Client: The target is a bacterial HEPN domain-containing protein: MPSSNDVEKLKILLPHWIKHNQEHAQEFRTWAERAEKSQQDFLVAAEYLDKASEALGAALHKLGSGVPLKGEHH

The starting design is an antibody Fv: VH: QVQLRESGPGLVKPSQTLSLTCTVSGDSVTSYGSKWNWIRQRPGRGLEWIGYIDYSGKTIYNPSLRSRIAISLETAKNQLSLRLSSVSAADTAIYYCARVEYSYANGELVSMLGFWGQGTLVTVSS VL: DIQMTQSPSSLSASVGDRVTITCRASHNVFIYLNWYQQKPGKAPKLLIYAASTLQSGVPSRFSGSGSRTDFTLTISSLQPEDFAAYYCQQSFSRISTFGQGTRLEIK

Folding the sequences together gives this model.
Amino acid sequence: MPSSNDVEKLKILLPHWIKHNQEHAQEFRTWAERAEKSQQDFLVAAEYLDKASEALGAALHKLGSGVPLKGEHH
Amino acid sequence: QVQLRESGPGLVKPSQTLSLTCTVSGDSVTSYGSKWNWIRQRPGRGLEWIGYIDYSGKTIYNPSLRSRIAISLETAKNQLSLRLSSVSAADTAIYYCARVEYSYANGELVSMLGFWGQGTLVTVSS
Amino acid sequence: DIQMTQSPSSLSASVGDRVTITCRASHNVFIYLNWYQQKPGKAPKLLIYAASTLQSGVPSRFSGSGSRTDFTLTISSLQPEDFAAYYCQQSFSRISTFGQGTRLEIK
Repeated sequence: MPSSNDVEKLKILLPHWIKHNQEHAQEFRTWAERAEKSQQDFLVAAEYLDKASEALGAALHKLGSGVPLKGEHH
Repeated sequence: QVQLRESGPGLVKPSQTLSLTCTVSGDSVTSYGSKWNWIRQRPGRGLEWIGYIDYSGKTIYNPSLRSRIAISLETAKNQLSLRLSSVSAADTAIYYCARVEYSYANGELVSMLGFWGQGTLVTVSS
Repeated sequence: DIQMTQSPSSLSASVGDRVTITCRASHNVFIYLNWYQQKPGKAPKLLIYAASTLQSGVPSRFSGSGSRTDFTLTISSLQPEDFAAYYCQQSFSRISTFGQGTRLEIK
């Protein structure tokens, strides 16, 4: 079972991971302009990094508040 | 229940800046993970996405309008705003604000515009 | 940009008819496709998300299908309140785009 210390570590790590993922997504978008025939592959990778960040944001929200991710339906 | 309400001047002269406010109730504009969109609809036309601002202040704009758009949060008033510069008759439209909803479908996190304001008409005319 | 093309642009139909509206994406949007209904003078209302998932409170006569680039909205038996405009929206990209709309009229 994860300890409460592990949850506190995740609350610190998750914002850093989200920020890092956002930076990589931007880098992929910048390089997509120069990627010729691979341009779409870089753009798709960037979109999925953003989706990963959204999932990590949901995880952080649940760990920090105990309420559902904002925007869930009843 | 989350509610959104747009407000603005109704009439704007060409070359001026259109400024709109969306007031949010039932939730905070800085709630973690939230994204707040502007969409417009010109007379007799379809929906056109303008852009969004998220809880952290990050903005993404429609490339065709990007040079003229500024979306911001006013957290103290629980509002978001849209500024569109150098307007012309082509900017006459009903402007909507909307909040992104998330759900899991087939193990993937998906997003949609689940809450919309009623819209506000802005006319650009001399 | 990912362009979304709806077909047809307008459609006349009678109460009770089966109606099909299509939406095609210029690039793969996987399942990240939403459908909205808009009645005159009203804000759009979410009908379907993730291509085929019916939003809570939407009548079961509405259904969605498709993936990747080709998507379909179906109304199995048209009701008077269904005469409206319909829009698809891709939510795969952070730069979202709507189809141009389909106007569904009585007759």

How does it sit?

Consultant: All structures and binding outcomes here come from prediction, not measurement. Numbering runs sequentially along each chain.

The light chain lies against a helical stretch. Light Phe92 rests on target Val44, Glu47, Tyr48 and Lys51, flanked by light Phe30 and Tyr32, while light Ser93 and the backbone of light Arg94 hydrogen-bond to target Glu47. Heavy Lys35 forms a salt bridge with target Glu54, and heavy CDR-H1 and CDR-H3 meet the target loop around Lys70 and Gly71. Each trial is compared with the parent, the best design so far.

Client: What comes of heavy valine 100 to threonine, heavy serine 103 to alanine and light tyrosine 32 to phenylalanine?

Consultant: A predicted gain, and this becomes the parent. Without its hydroxyl, the light 32 ring keeps target Lys51 and also meets Tyr48. Neither heavy position had a stable contact before; now Ala103 rests against target His73 and Thr100 grazes target Gly71. Heavy Tyr32 also picks up target His61. Broader packing may explain the gain, but no single substitution can take the credit.

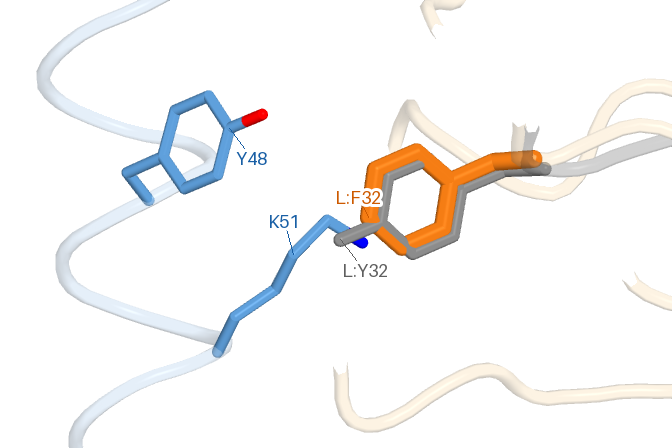
Light tyrosine 32 to phenylalanine beside target Tyr48 and Lys51, with the old side chain gray, the new one orange and target residues blue. Only one of the repeated predictions is pictured each time, with dashes for its possible hydrogen bonds; the text goes by what most predictions agree on, which may be fewer bonds.

Client: And heavy serine 31 to alanine, heavy arginine 99 to asparagine and light phenylalanine 30 to tyrosine?

Consultant: They are predicted to be tolerated, without benefit, so the parent stays. Both heavy positions let go of the target loop around Lys70, and the light 30 ring keeps target Tyr48 but loses Val44. Heavy Tyr102 gains target Leu69. The lost contacts may be minor, or offset by the new one.

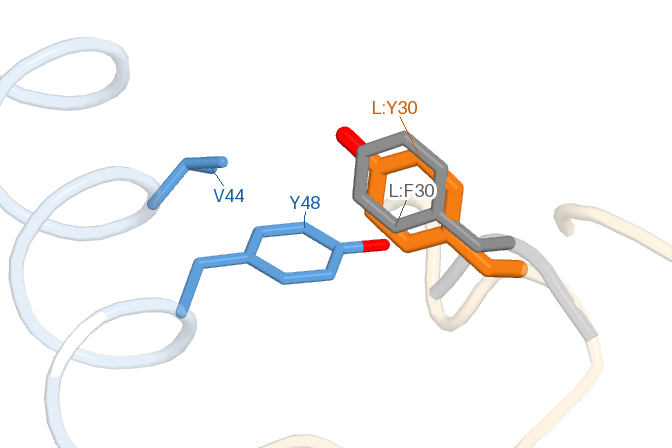
Light phenylalanine 30 to tyrosine, with target Val44 and Tyr48.

Client: What about heavy tyrosine 102 to isoleucine with light serine 93 to leucine?

Consultant: The pair is predicted to be very damaging. In the parent, heavy Tyr102 lies against target Glu54 and makes backbone hydrogen bonds with target Gly71 and His73, while light Ser93 bonds to target Glu47. The variant cannot be placed reliably. Leucine lacks a hydroxyl and branched isoleucine might disturb the backbone pairing, so either could be responsible.

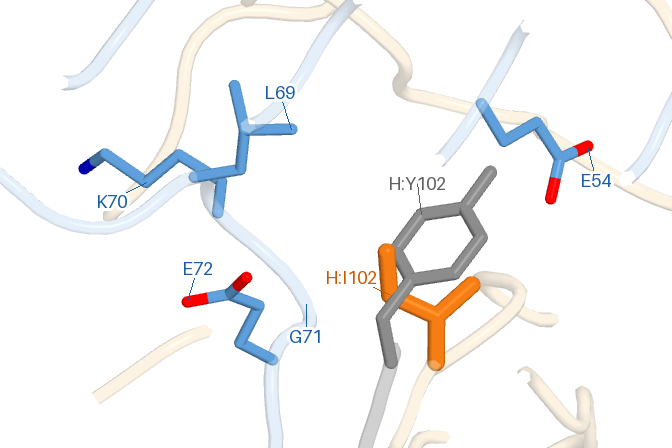
Heavy tyrosine 102 to isoleucine, with target Glu54 and Leu69 through Glu72.

Client: How do heavy leucine 109 to tyrosine and heavy methionine 112 to glutamine fare?

Consultant: Together they are predicted to be advantageous, and both carry forward. Heavy Tyr109 covers target Glu54 and Ala55 as leucine did, and heavy 112 gives up a glancing contact with target His73. Those contacts explain little, though a new hydrogen bond from heavy Glu108 to target Tyr48 may contribute.

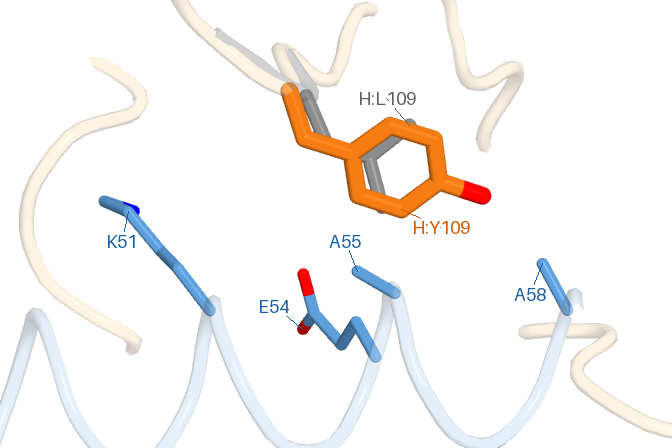
Heavy leucine 109 to tyrosine, with target Lys51, Glu54, Ala55 and Ala58.

Client: On the light chain, what of phenylalanine 30 to aspartate, phenylalanine 32 to lysine and phenylalanine 92 to valine?

Consultant: A large predicted loss. The parent's rings cluster around target Tyr48, reaching Val44 and Lys51 on either side, and the variant has no dependable pose. Charged side chains and a small valine probably cannot replace that broad nonpolar surface.

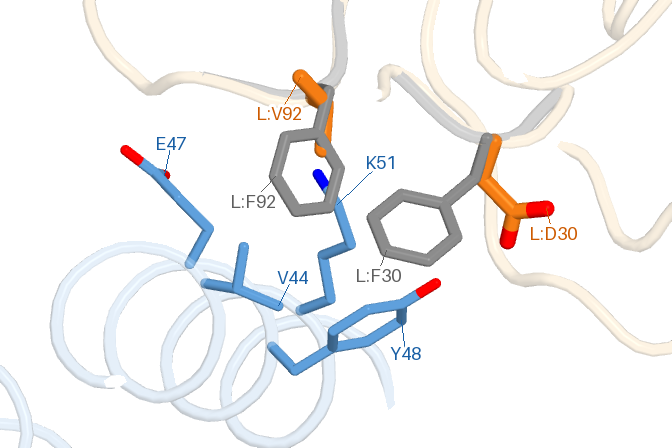
Light phenylalanine 92 to valine and phenylalanine 30 to aspartate, overlaid on the parent's pose, with target Val44, Glu47, Tyr48 and Lys51.

Client: And heavy lysine 58 to serine, heavy glutamate 108 to aspartate and light phenylalanine 32 to tyrosine?

Consultant: This variant is predicted to bind far more weakly. In the parent, heavy Lys58 hydrogen-bonds to target Gln22 and heavy Glu108 to target Tyr48, while light Phe32 touches target Tyr48 and Lys51. The new placement is uncertain. Shorter side chains may fall short of their partners, but their effect cannot be separated from that of the restored hydroxyl.

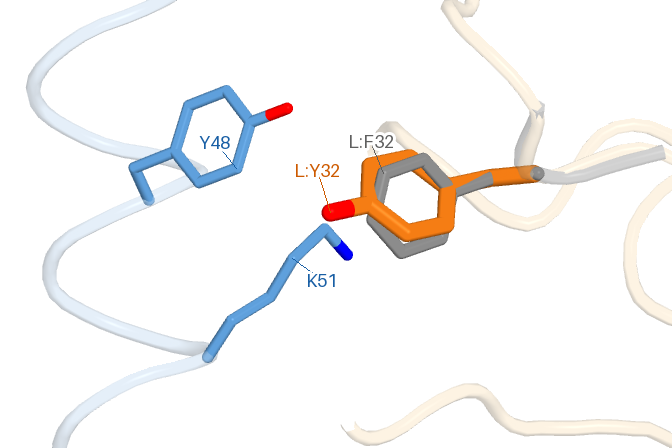
Light phenylalanine 32 to tyrosine, overlaid on the parent's pose, with target Tyr48 and Lys51.

Client: What does heavy tyrosine 109 to arginine do alone?

Consultant: The design is predicted to bind more tightly and becomes the parent. Where tyrosine only packed, arginine keeps target Ala55 and forms salt bridges with target Glu54 and Glu72. Its long, positive side chain appears to link the acidic helix and loop. Heavy Glu101 also gains a hydrogen bond to target His73, and heavy Tyr104 settles against target Glu72 and His74.

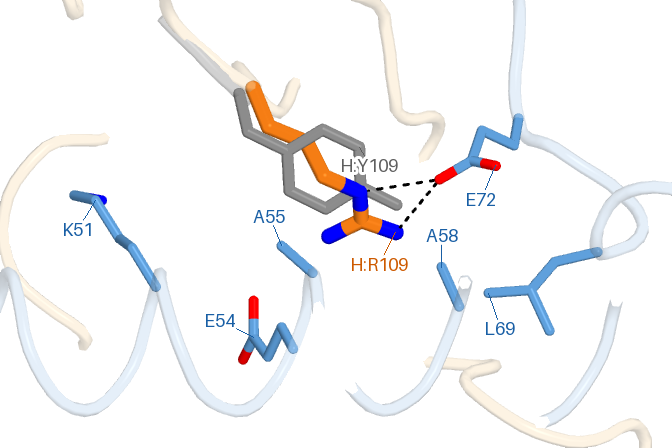
Heavy tyrosine 109 to arginine, with target residues including Glu54, Ala55 and Glu72.

Client: How about heavy glutamate 101 to glycine?

Consultant: It is predicted to be harmful. The hydrogen bond to target His73 disappears, glycine only brushes target Gly71, and heavy Tyr104 loses target Glu72. Added flexibility may also loosen CDR-H3.

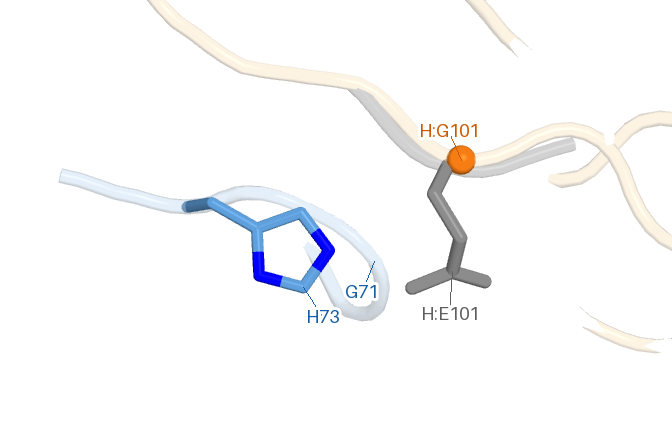
Heavy glutamate 101 to glycine, with target Gly71 and His73.

Client: And light histidine 27 to threonine?

Consultant: That is predicted to be harmless but no better, so the parent stands. Either side chain rests against target Gln40, suggesting that this contact needs no ring.

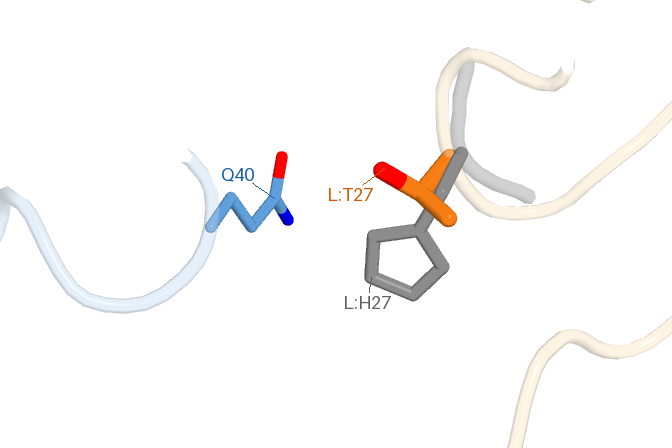
Light histidine 27 to threonine, with target Gln40.

Client: What happens with heavy tyrosine 104 to arginine?

Consultant: A predicted loss. Tyrosine lies against target Glu72 and His74 and pairs its backbone with target His73; arginine merely skims His74. Heavy Glu101, heavy Arg109 and light Phe32 lose target His73, Ala55 and Tyr48 respectively, although heavy Tyr32 gains a hydrogen bond to the backbone of target Gly57. The ring probably supports this loop better than another positive charge does.

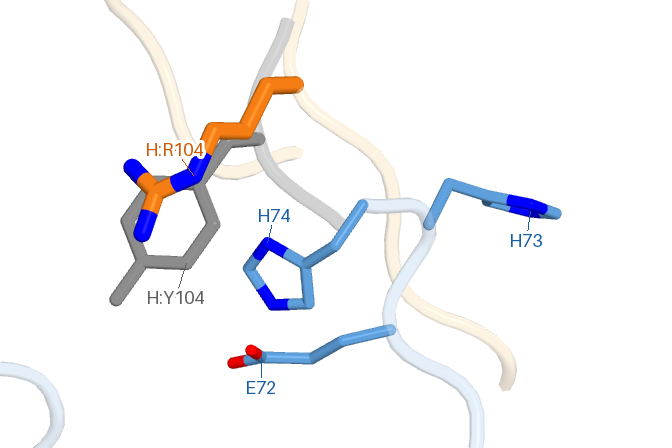
Heavy tyrosine 104 to arginine, with target Glu72, His73 and His74.

Client: What about heavy lysine 35 to arginine?

Consultant: It is predicted to be severely damaging. The salt bridge to target Glu54 persists, while heavy Tyr104 loses target His74. The bulkier group may fit poorly, but the contacts do not explain so large a drop.

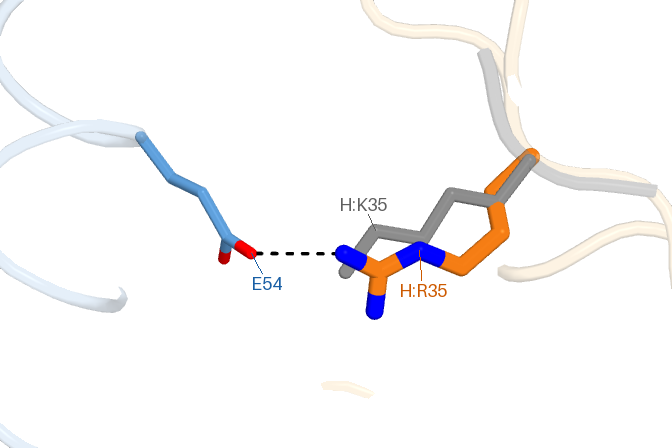
Heavy lysine 35 to arginine, with target Glu54.

Client: And heavy arginine 109 to serine?

Consultant: The variant is predicted to bind much more weakly. Both salt bridges and the contact with target Ala55 vanish, and the pose shifts. Heavy Tyr32 leaves target Leu69, and heavy Glu101 and Tyr102 lose hydrogen bonds to target His73 and Gly71 respectively. Short, neutral serine apparently cannot hold the target loop in place.

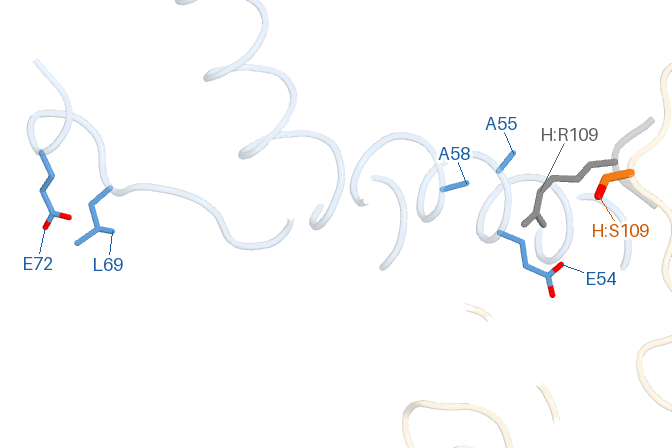
Heavy arginine 109 to serine, with target Glu54, Ala55, Ala58, Leu69 and Glu72.

Client: How does light arginine 94 to proline fare?

Consultant: It brings a steep predicted loss. Arginine lies against target Arg29, despite their like charges, and its backbone bonds to target Glu47. No trustworthy pose emerges with proline, which lacks the amide hydrogen that bond presumably needs. Losing the arginine side chain may matter too.

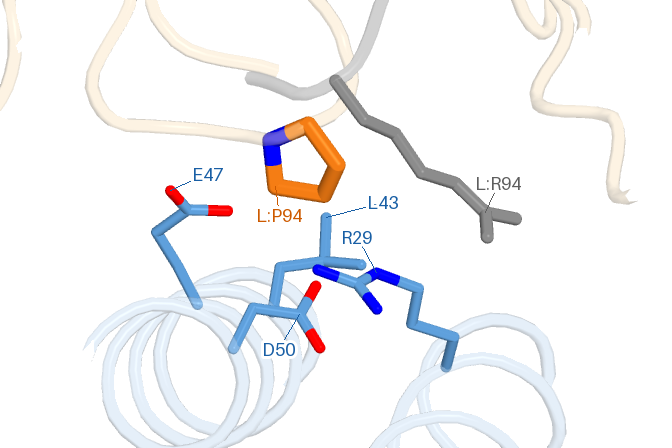
Light arginine 94 to proline, with target Arg29, Leu43, Glu47 and Asp50.

Client: What of heavy tyrosine 32 to phenylalanine, light serine 91 to asparagine and light arginine 94 to leucine?

Consultant: The combination is predicted to be very harmful. Heavy 32 still meets target Gly57, His61 and Leu69, and light 91 still grazes target Lys51. Light Leu94 keeps the backbone bond to target Glu47 but loses target Arg29. That may contribute, though the trial isolates no cause.

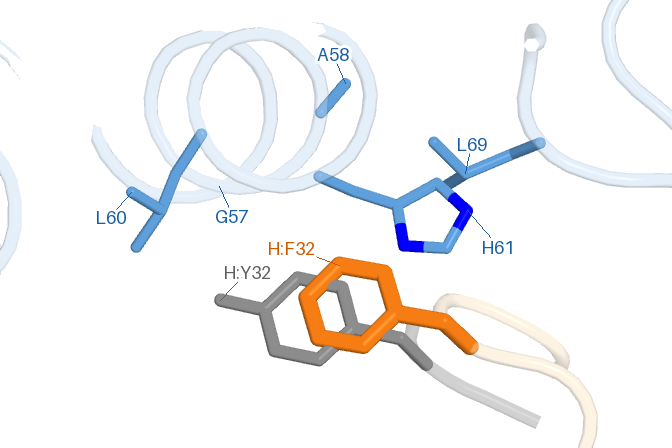
Heavy tyrosine 32 to phenylalanine, with target Gly57, Ala58, Leu60, His61 and Leu69.

Client: And heavy tyrosine 32 to serine with light arginine 94 to lysine?

Consultant: This is a large predicted loss, with no reliable placement. Serine is probably too small to cover target Gly57, His61 and Leu69 as tyrosine does. Lysine keeps the charge but lacks the flat guanidinium group that may stack on target Arg29. Either could matter.

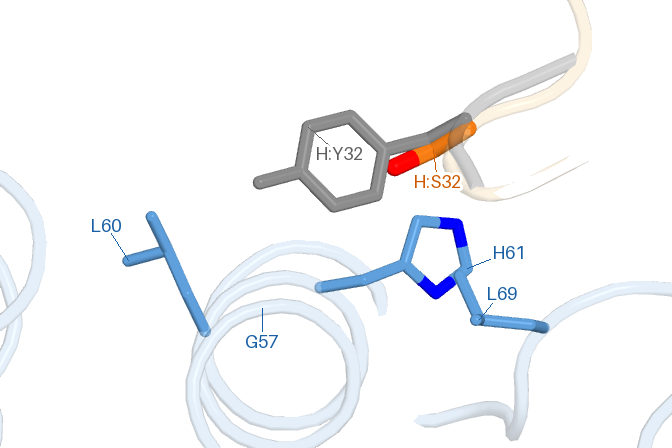
Heavy tyrosine 32 to serine, overlaid on the parent's pose, with target Gly57, Leu60, His61 and Leu69.

Client: Which design is best overall?

Consultant: The one carrying heavy Thr100, Ala103, Arg109 and Gln112 with light Phe32. Its interface is modelled with confidence, and it is predicted to bind far more tightly than the start: VH: QVQLRESGPGLVKPSQTLSLTCTVSGDSVTSYGSKWNWIRQRPGRGLEWIGYIDYSGKTIYNPSLRSRIAISLETAKNQLSLRLSSVSAADTAIYYCARTEYAYANGERVSQLGFWGQGTLVTVSS VL: DIQMTQSPSSLSASVGDRVTITCRASHNVFIFLNWYQQKPGKAPKLLIYAASTLQSGVPSRFSGSGSRTDFTLTISSLQPEDFAAYYCQQSFSRISTFGQGTRLEIK

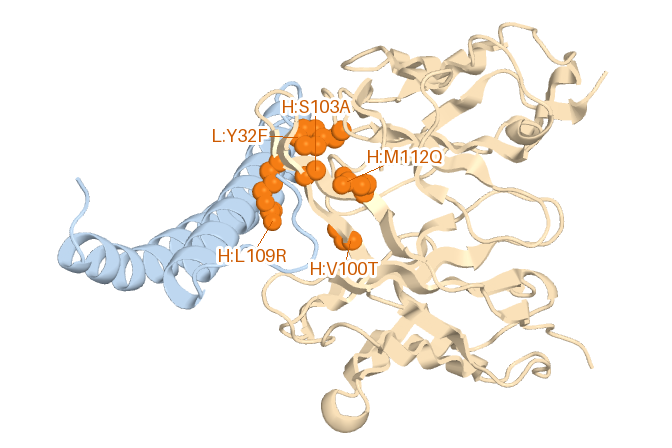
The whole final complex, target pale blue and binder pale orange, with side chains that differ from the start as orange spheres.

Client: What does this target want from a binder?

Consultant: The predictions favor arginine at heavy 109, bridging target Glu54 and Glu72, and lysine at heavy 35, also paired with Glu54. Along the target loop, they favor a hydrogen-bonding glutamate at heavy 101 and a tyrosine ring at heavy 104. Single substitutions support each of these.

Combined trials suggest, less firmly, keeping aromatics at light 30, 32 and 92 around target Tyr48, tyrosines at heavy 32 and 102, and hydrogen bonds from heavy Glu108 and light Ser93. Every variant replacing light Arg94 is predicted to fare much worse, whereas light 27 has some freedom.

The predictions argue against shrinking the anchoring side chains, putting charges in the aromatic patch or proline at light 94, and assuming that arginine helps wherever a target glutamate is near.